Interviewer: The target is the ethyl tert-butyl ether degradation protein EthD, with this sequence: MMYMMREVYQAERGKAPEIVAAFKTLTKVFEETGYANRRIYVDYAGPMDTVVCQWEFDSLDQYFTMERAFFVNPDENAQSLIDTLNNNAVSGYKEIYEVIQ

The starting binder is this minibinder: GPKRVSPEKFLAILKELRQRPGMSPEGVNALFNLYADVYIAEGDFTVEEFIAEVRESAESVGLSPEEVRLIEEALRR

The predicted pose of the binder on its target:
């Protein structure tokens, strides 16, 4: 089964670009490892200061294993994103979707 | 040993819960986010440890007492 994870962050006013920049750096690292590409979105005509990251994958165990490695024992790039989120995001949540073929 | 809930098993339980009268779409999402947060932070845990987290967090994440009861039933099945 294929899944899509949608991670939604509400930024402090004017801080979405900081979060976008951090995610862009991390996305390059993931692409180099051959792991699924992320897409990054910002609001256009919706709740202001919103950053959305999404990607598709077929192993939820692998997703959570990666997320744990990222947040529990972060390398330098992961720590930078965590700090950026902590300093610039008010809240965040995840939505998971089944991909219908 | 005590039962554990892998991410894949949890999603199957969540899919069942979303069909139950009394489970709101918001409650389903709140439960998923709670599971994800706990799993990312702590890793492997038992069904009873996760039920304790659901009970402790219910009010703050917006789960009604009925939704908590349904979640407990589904997790213990």
């Amino acid at each position: 089964m294929m899944y899509m994870m949608r991670e939604v962050y509400q930024a402090e006013r004017g801080k979405a670009p900081e979060i976008v920049a951090a995610f862009k750096t991390l996305t390059k690292v993931f692409e180099e490892t051959g792991y699924a590409n992320r897409r990054i979105y910002v609001d256009y005509a919706g709740p202001m200061d919103t950053v959305v990251c999404q990607w598709e994958f077929d192993s939820l165990d692998q997703y959570f294993t990666m997320e744990r490695a990222f947040f529990v024992n972060p390398d330098e790039n992961a720590q930078s994103l965590i700090d950026t989120l902590n300093n610039n995001a008010v809240s965040g949540y995840k939505e998971i979707y089944e991909v219908i073929q | 040993g005590p039962k554990r809930v892998s991410p894949e098993k949890f999603l199957a339980i969540l899919k069942e819960l979303r069909q139950r009268p009394g489970m709101s779409p918001e409650g389903v999402n709140a439960l998923f986010n709670l599971y994800a947060d706990v799993y990312i932070a702590e890793g492997d845990f038992t069904v009873e440890e996760f039920i304790a987290e659901v009970r402790e967090s219910a009010e703050s994440v917006g789960l009604s007492p009925e939704e908590v009861r349904l979640i407990e039933e589904a997790l213990r099945r």

Designer: All the structures and binding outcomes here are predictions from modeled complexes, not measurements.

Interviewer: Does p.Pro7Ala/p.Ile40Glu/p.Gly43Ser give the target a stronger partner than the starting binder?

Designer: No, a weaker one is predicted, so the start remains the incumbent. The binder's Ile40 lies against target Phe64, Glu67 and Phe71. Glu40 gains a salt bridge to target Lys94, but leaves both aromatic rings and brings its negative charge near Glu67, plausibly a poor trade. Ala7 keeps the proline's contacts, and Ser43 meets target Arg68.

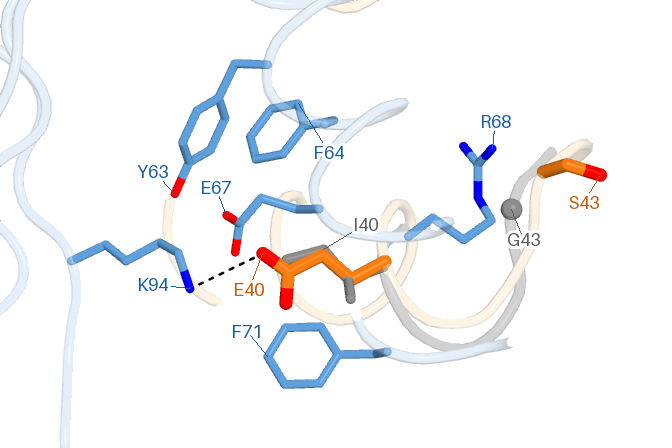
The p.Ile40Glu/p.Gly43Ser swaps near target Phe64, Glu67, Arg68, Phe71 and Lys94, with old side chains gray, new ones orange and target residues blue. The close-ups each come from a single predicted structure, whose polar contacts are dashed; the text follows the consensus of the predictions, so the two can differ.

Interviewer: Were the binder to carry p.Lys15Tyr/p.Ala36Val/p.Ile40Leu, how would it fare?

Designer: Likely on par with the incumbent, which stays. Val36 adds target Lys94 to the alanine's contact with Phe64, while Leu40 loses target Phe71, and Tyr15 finds no steady partner. Small gains and losses may cancel.

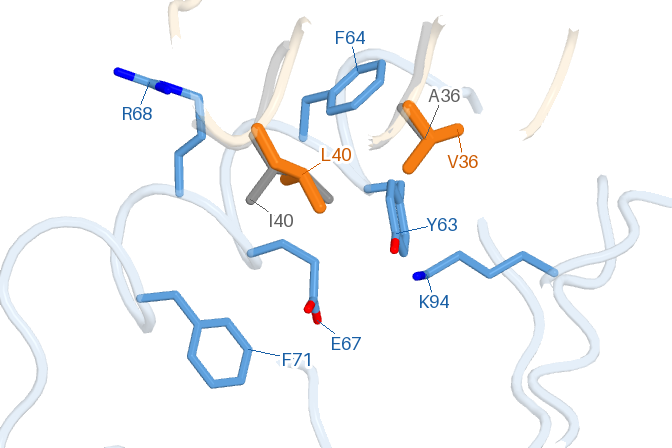
The p.Ala36Val/p.Ile40Leu swaps beside target Phe64, Glu67, Phe71 and Lys94.

Interviewer: What happens to binding with p.Leu11Ile/p.Tyr35Phe/p.Glu42Asp?

Designer: It probably deteriorates. Leu11, in the binder's first helix, touches target Tyr3, Leu60 and Ile96, whereas Ile11 reaches only Leu60. Phe35 still meets target Phe64, and position 42 still only grazes target Arg68. Thinner hydrophobic contact could matter, but this round cannot single out a swap.

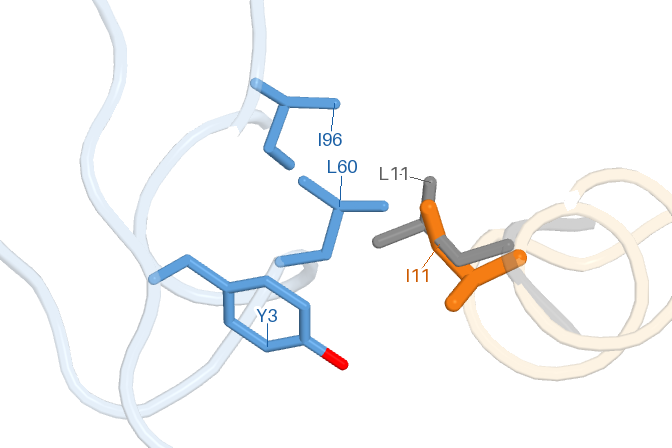
The p.Leu11Ile swap near target Tyr3, Leu60 and Ile96.

Interviewer: Does p.Leu11Phe/p.Tyr39Glu/p.Glu42Tyr make a stronger partner?

Designer: No, an equivalent one in the predictions, so nothing is kept. Phe11 holds target Leu60 and Ile96 but loses Tyr3. Glu39, in the binder's second helix, replaces the tyrosine's packing against target Arg68 with a salt bridge, which may compensate. Tyr42 stays peripheral.

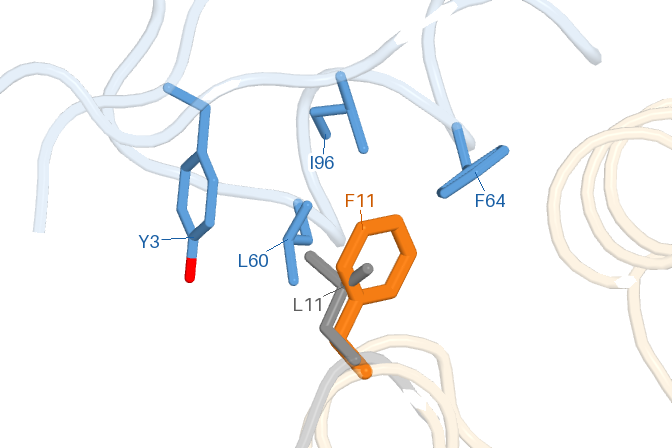
The p.Leu11Phe swap among target Tyr3, Leu60, Phe64 and Ile96.

Interviewer: How would a binder with p.Pro7Ile/p.Asn33Leu/p.Ile40Gln fare?

Designer: Likely far worse, and its pose shifts. The binder's Asn33 hydrogen-bonds to the backbone of Lys94 in a target strand. Leucine's side chain cannot do that, and it loses steady contact altogether. Ile7 leaves target Leu60, and Gln40 leaves target Phe64 and Glu67. Several anchors seem to loosen together.

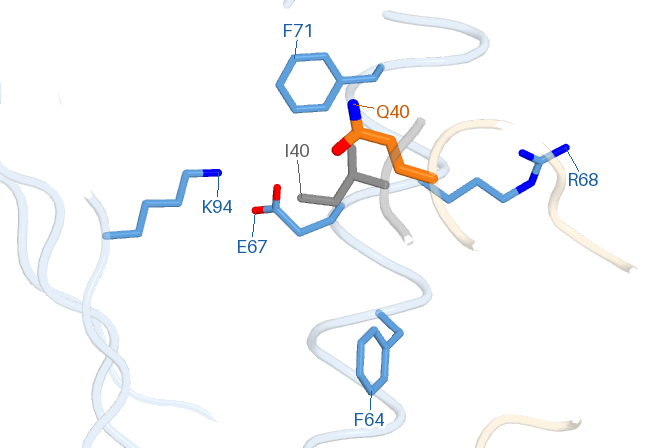
The p.Ile40Gln swap near target Phe64, Glu67, Arg68 and Phe71.

Interviewer: What does p.Pro7Lys alone do to binding?

Designer: It probably deteriorates sharply. Pro7, in the binder's first helix, nestles against Leu60, Asp61 and Phe64 on a target helix. Lysine forms a salt bridge with Asp61 but loses Leu60, and binder Leu11 slips off target Ile96. An exposed charge pair apparently cannot replace that compact fit.

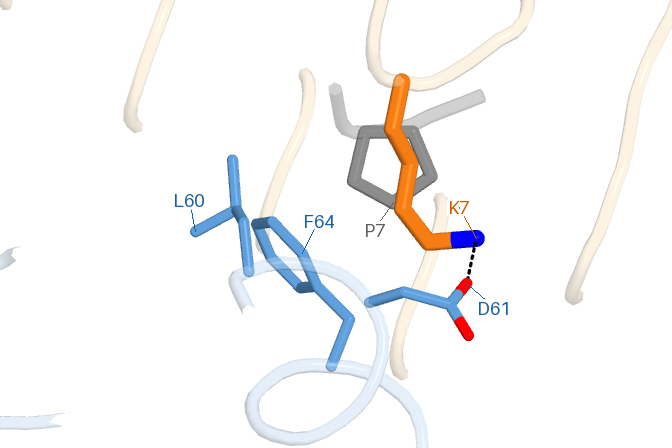
The p.Pro7Lys swap beside target Leu60, Asp61 and Phe64.

Interviewer: Would p.Ala36Tyr give the target a stronger partner?

Designer: Yes, a stronger one is predicted, and it becomes the incumbent. Ala36, in the binder's second helix, touches only target Phe64. Tyrosine also reaches Glu67 and Lys94 and hydrogen-bonds to Glu67, spanning the target's helix and strand. Its ring presumably fills open space while its hydroxyl finds a polar partner, outweighing binder Ile40's lost contact with Phe64.

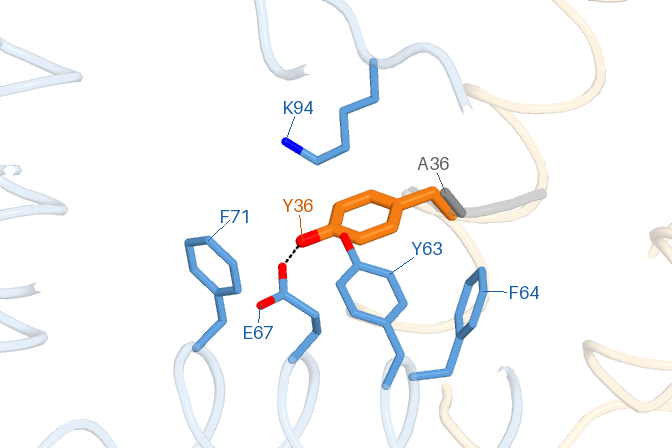
The p.Ala36Tyr swap among target Tyr63, Phe64, Glu67, Phe71 and Lys94.

Interviewer: Were that binder to carry p.Leu11Ile/p.Val28Leu/p.Glu42Leu, how would it compare?

Designer: Likely better, and these swaps carry forward. Ile11 now keeps target Leu60 and Ile96, just as leucine does in this background. Leu28 has no steady target contact, and Leu42 only brushes target Arg68. Elsewhere, binder Phe32 gains target Phe64, and binder Tyr39 regains a backbone hydrogen bond to Arg68. The benefit may be indirect, and since Ile11 also appears in a losing round, context seems to matter.

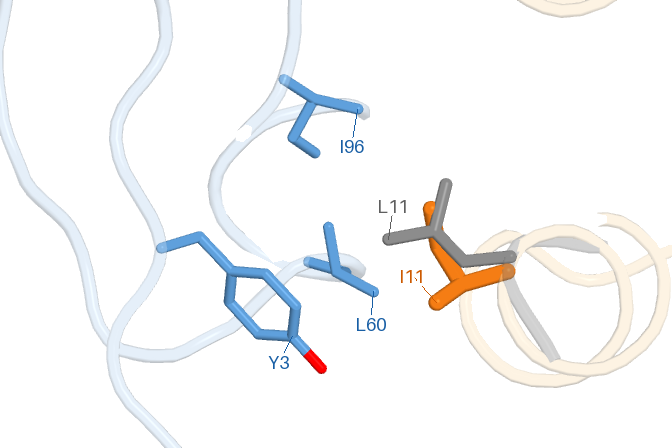
The p.Leu11Ile swap beside target Tyr3, Leu60 and Ile96.

Interviewer: What happens with p.Pro7His/p.Lys15Glu/p.Tyr35Lys?

Designer: Binding probably weakens. His7 touches target Leu60, Asp61 and Phe64, Lys35 still meets Phe64, and Glu15 makes no steady contact. Binder Ile11 loses Leu60, which may contribute, but the contacts explain little else.

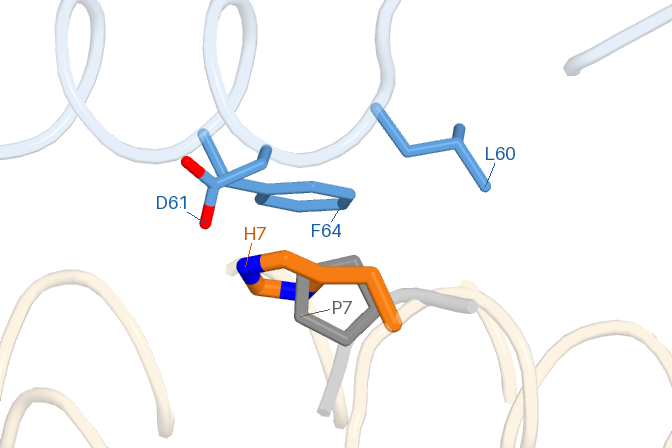
The p.Pro7His swap near target Leu60, Asp61 and Phe64.

Interviewer: Does p.Ile40Val make a stronger partner?

Designer: No, the prediction is an equivalent one, so Ile40 stays. The shorter valine gives up packing against target Glu67 and Arg68, yet keeps Phe71 and the hydrogen bond from its own backbone to Arg68. Those may be the contacts that count here.

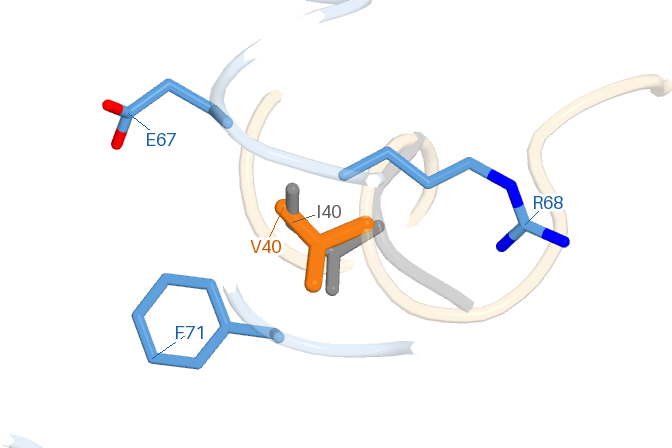
The p.Ile40Val swap beside target Glu67, Arg68 and Phe71.

Interviewer: How would the binder fare with p.Tyr36Asp?

Designer: Likely much worse. Aspartate gains a salt bridge to target Lys94 and a hydrogen bond to Tyr63, but it faces Glu67 with a like charge where tyrosine offers a hydrogen bond. Binder Ile11, Phe32 and Ile40 also lose contacts. Repulsion and the missing ring are plausible causes.

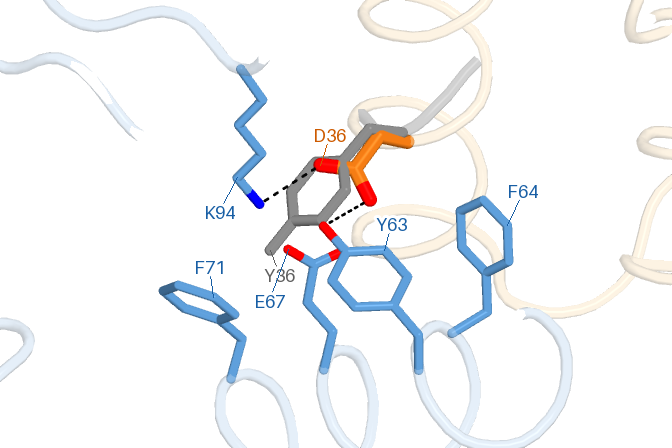
The p.Tyr36Asp swap among target Tyr63, Phe64, Glu67 and Lys94.

Interviewer: What happens to binding with p.Lys15Gly/p.Asn29His/p.Tyr35Ile?

Designer: It probably falls steeply. His29 preserves the asparagine's hydrogen bond to the backbone of target Lys94 and adds contact with Tyr93. However, Ile35 loses target Phe64, and binder Tyr39 no longer rests against target Arg68. Gly15 could also destabilize the binder's first helix, since glycine is so flexible.

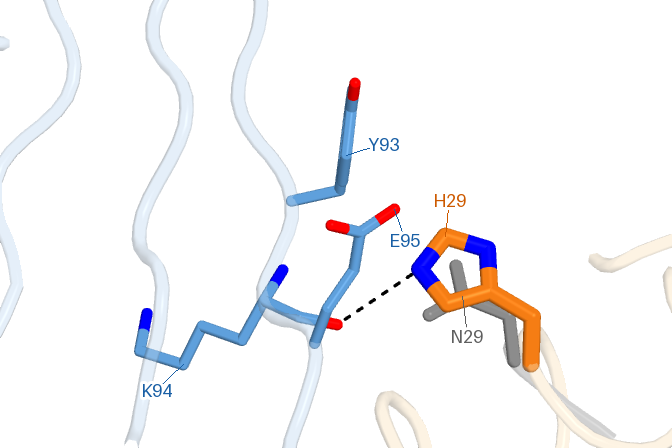
The p.Asn29His swap beside target Tyr93, Lys94 and Glu95.

Interviewer: Is the binder a stronger partner with p.Glu8Gln/p.Tyr39Leu/p.Ala41Pro?

Designer: No, a far weaker one is expected. Gln8 leaves target Leu60, and Leu39 keeps target Phe64 and its backbone bond to Arg68 but stops packing against that arginine. Pro41, lacking a backbone NH, may distort the second helix. Binder Ile11 and Phe32 each lose a contact with the target strand too.

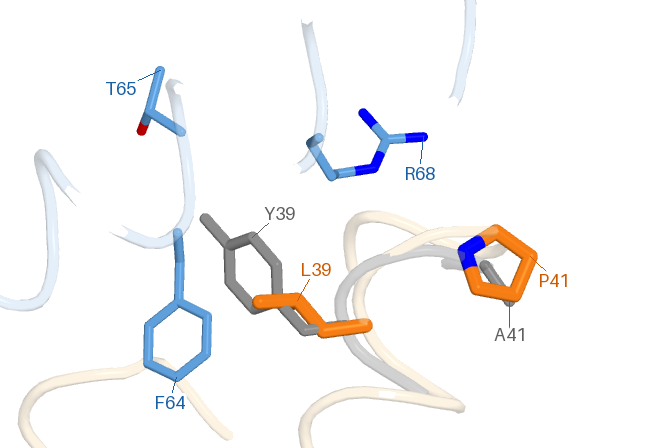
The p.Tyr39Leu/p.Ala41Pro swaps near target Phe64, Thr65 and Arg68.

Interviewer: Were it to carry p.Asn29Leu/p.Asp44Ser/p.Glu56Ala, how would it fare?

Designer: Likely better, and this becomes the incumbent. Leu29, in the second helix, trades the hydrogen bond to target Lys94's backbone for packing against Tyr93 and Glu95, and binder Phe32 also gains Glu95. Covering that strand may be worth more than the bond. Ser44 and Ala56 have no steady target contact, but they remove negative charge, so Leu29 cannot take sole credit.

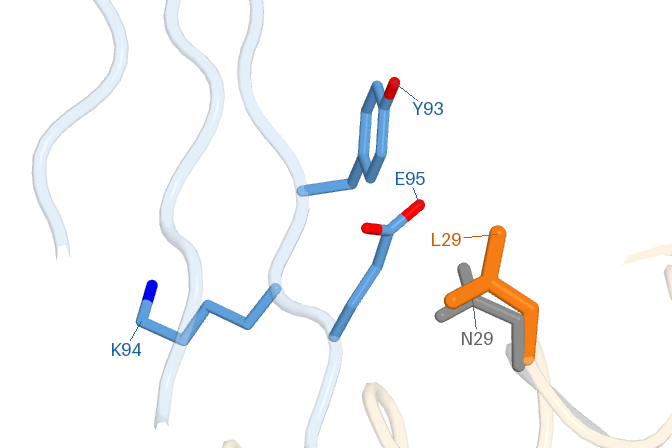
The p.Asn29Leu swap beside target Tyr93, Lys94 and Glu95.

Interviewer: What does p.Ile13Val do to binding?

Designer: It probably stays level, and the incumbent stands. Neither side chain at this first-helix position steadily touches the target, which fits a neutral result.

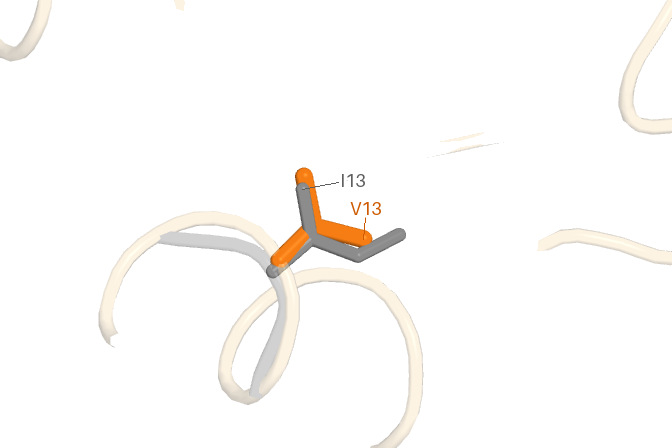
The p.Ile13Val swap, with no target residue close enough to be drawn.

Interviewer: Does p.Phe32Asn/p.Tyr36Ser/p.Leu42Asp give the target a stronger partner?

Designer: No, a much weaker one is predicted, and the binder cannot be placed reliably. In the incumbent, Phe32 sits among target Met5, Phe64, Lys94, Glu95 and Ile96, with Tyr36 a helical turn away and Leu42 at the margin. Replacing both rings with small polar groups plausibly empties the center of the interface.

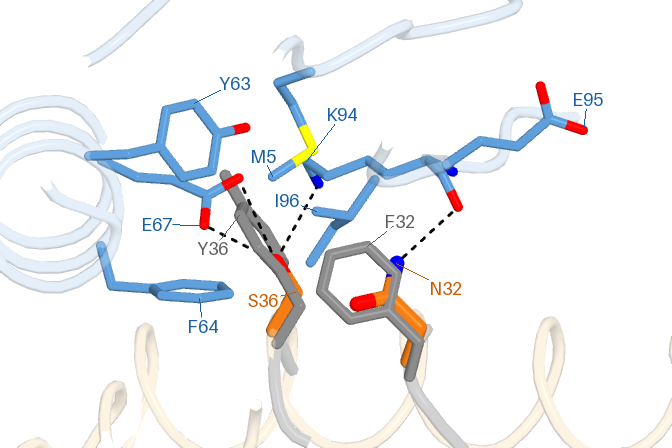
The p.Phe32Asn/p.Tyr36Ser swaps with target Met5, Phe64, Glu67, Lys94 and Ile96.

Interviewer: How would p.Pro7Arg/p.Ile11Val/p.Tyr39Asp fare against the incumbent?

Designer: Likely far worse. Arg7 loses target Leu60 and brings positive charge near target Arg68. Val11 no longer reaches target Ile96, and Asp39 retains only its backbone bond to Arg68, losing Phe64. A few new contacts form elsewhere, apparently without making up for this.

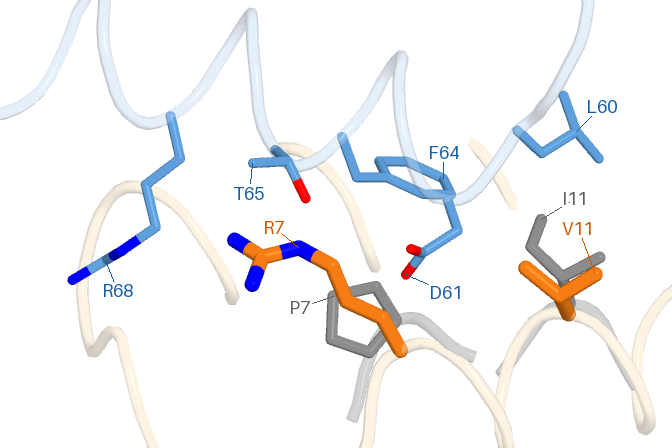
The p.Pro7Arg/p.Ile11Val swaps near target Leu60, Asp61, Phe64 and Arg68, with the old binder laid onto the new pose.

Interviewer: What happens with p.Phe32Tyr/p.Asn33Ile/p.Tyr36Asn?

Designer: Binding probably deteriorates greatly, and no trustworthy arrangement emerges. From the incumbent's contacts, I infer that Tyr32 puts a hydroxyl into largely nonpolar surroundings, Ile33 forfeits the bond to target Lys94's backbone, and Asn36 removes the spanning ring. Their effects cannot be separated.

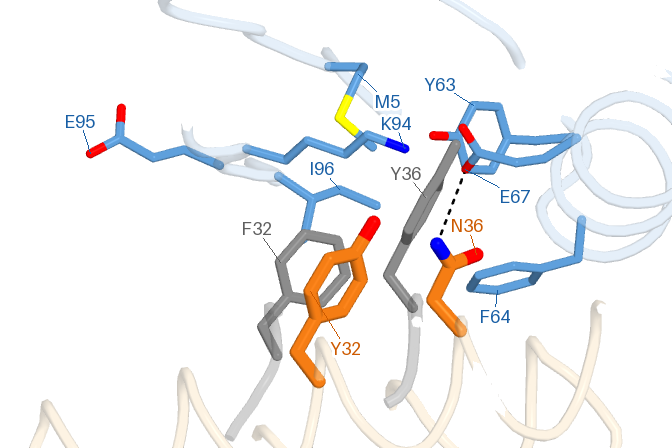
The p.Phe32Tyr/p.Tyr36Asn swaps with target Met5, Phe64, Glu67, Lys94 and Ile96.

Interviewer: Would p.Pro7Val make a stronger partner?

Designer: No, a weaker one in the predictions. Valine keeps target Leu60 and Phe64 but loses Asp61, while binder Glu8, Ile11 and Phe32 lose target Leu60, Ile96 and Glu95 respectively. Nonpolar character alone seems insufficient, and proline's rigid ring may help seat the helix.

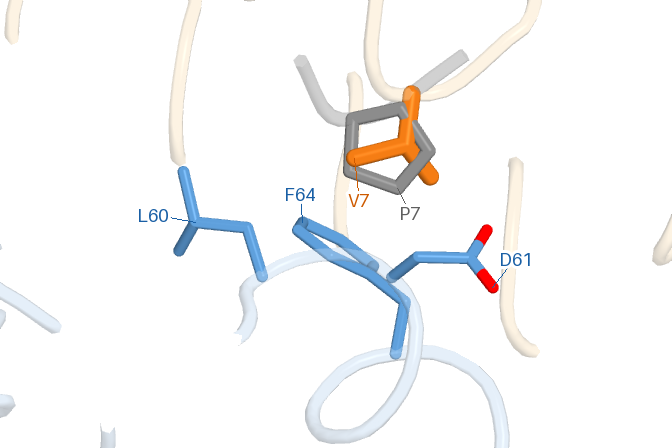
The p.Pro7Val swap beside target Leu60, Asp61 and Phe64.

Interviewer: Which design comes out best overall?

Designer: The one carrying p.Leu11Ile/p.Val28Leu/p.Asn29Leu/p.Ala36Tyr/p.Glu42Leu/p.Asp44Ser/p.Glu56Ala. It is predicted to bind far better than the start, with a confidently modeled interface.

Its sequence is: GPKRVSPEKFIAILKELRQRPGMSPEGLLALFNLYYDVYIALGSFTVEEFIAEVRASAESVGLSPEEVRLIEEALRR

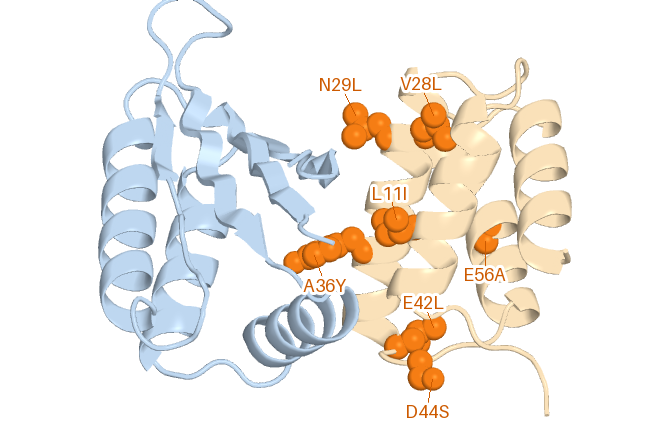
The whole final complex, with the target pale blue, the binder pale orange and side chains that differ from the start as orange spheres.

Interviewer: What does this target want from a binder?

Designer: The predictions favor covering both the target helix from Leu60 to Phe71 and the strand from Tyr93 to Ile96. At the center, they favor binder Phe32 against target Met5, Phe64 and Ile96, and binder Tyr36 hydrogen-bonding to target Glu67, the only gain traced to a single swap. They also favor binder Pro7, since every design replacing it fares worse, and a hydrophobic residue at 11 that reaches target Leu60 and Ile96.

With less certainty, they favor binder Leu29 and Asn33 along the strand, and binder Tyr35 and Tyr39 against target Phe64. Binder position 40 accepts isoleucine or valine beside target Phe71.

They disfavor acidic side chains near target Glu67, small polar replacements for the central rings, and possibly glycine or proline within the helices. A new salt bridge that costs nonpolar packing brings no predicted gain in these designs.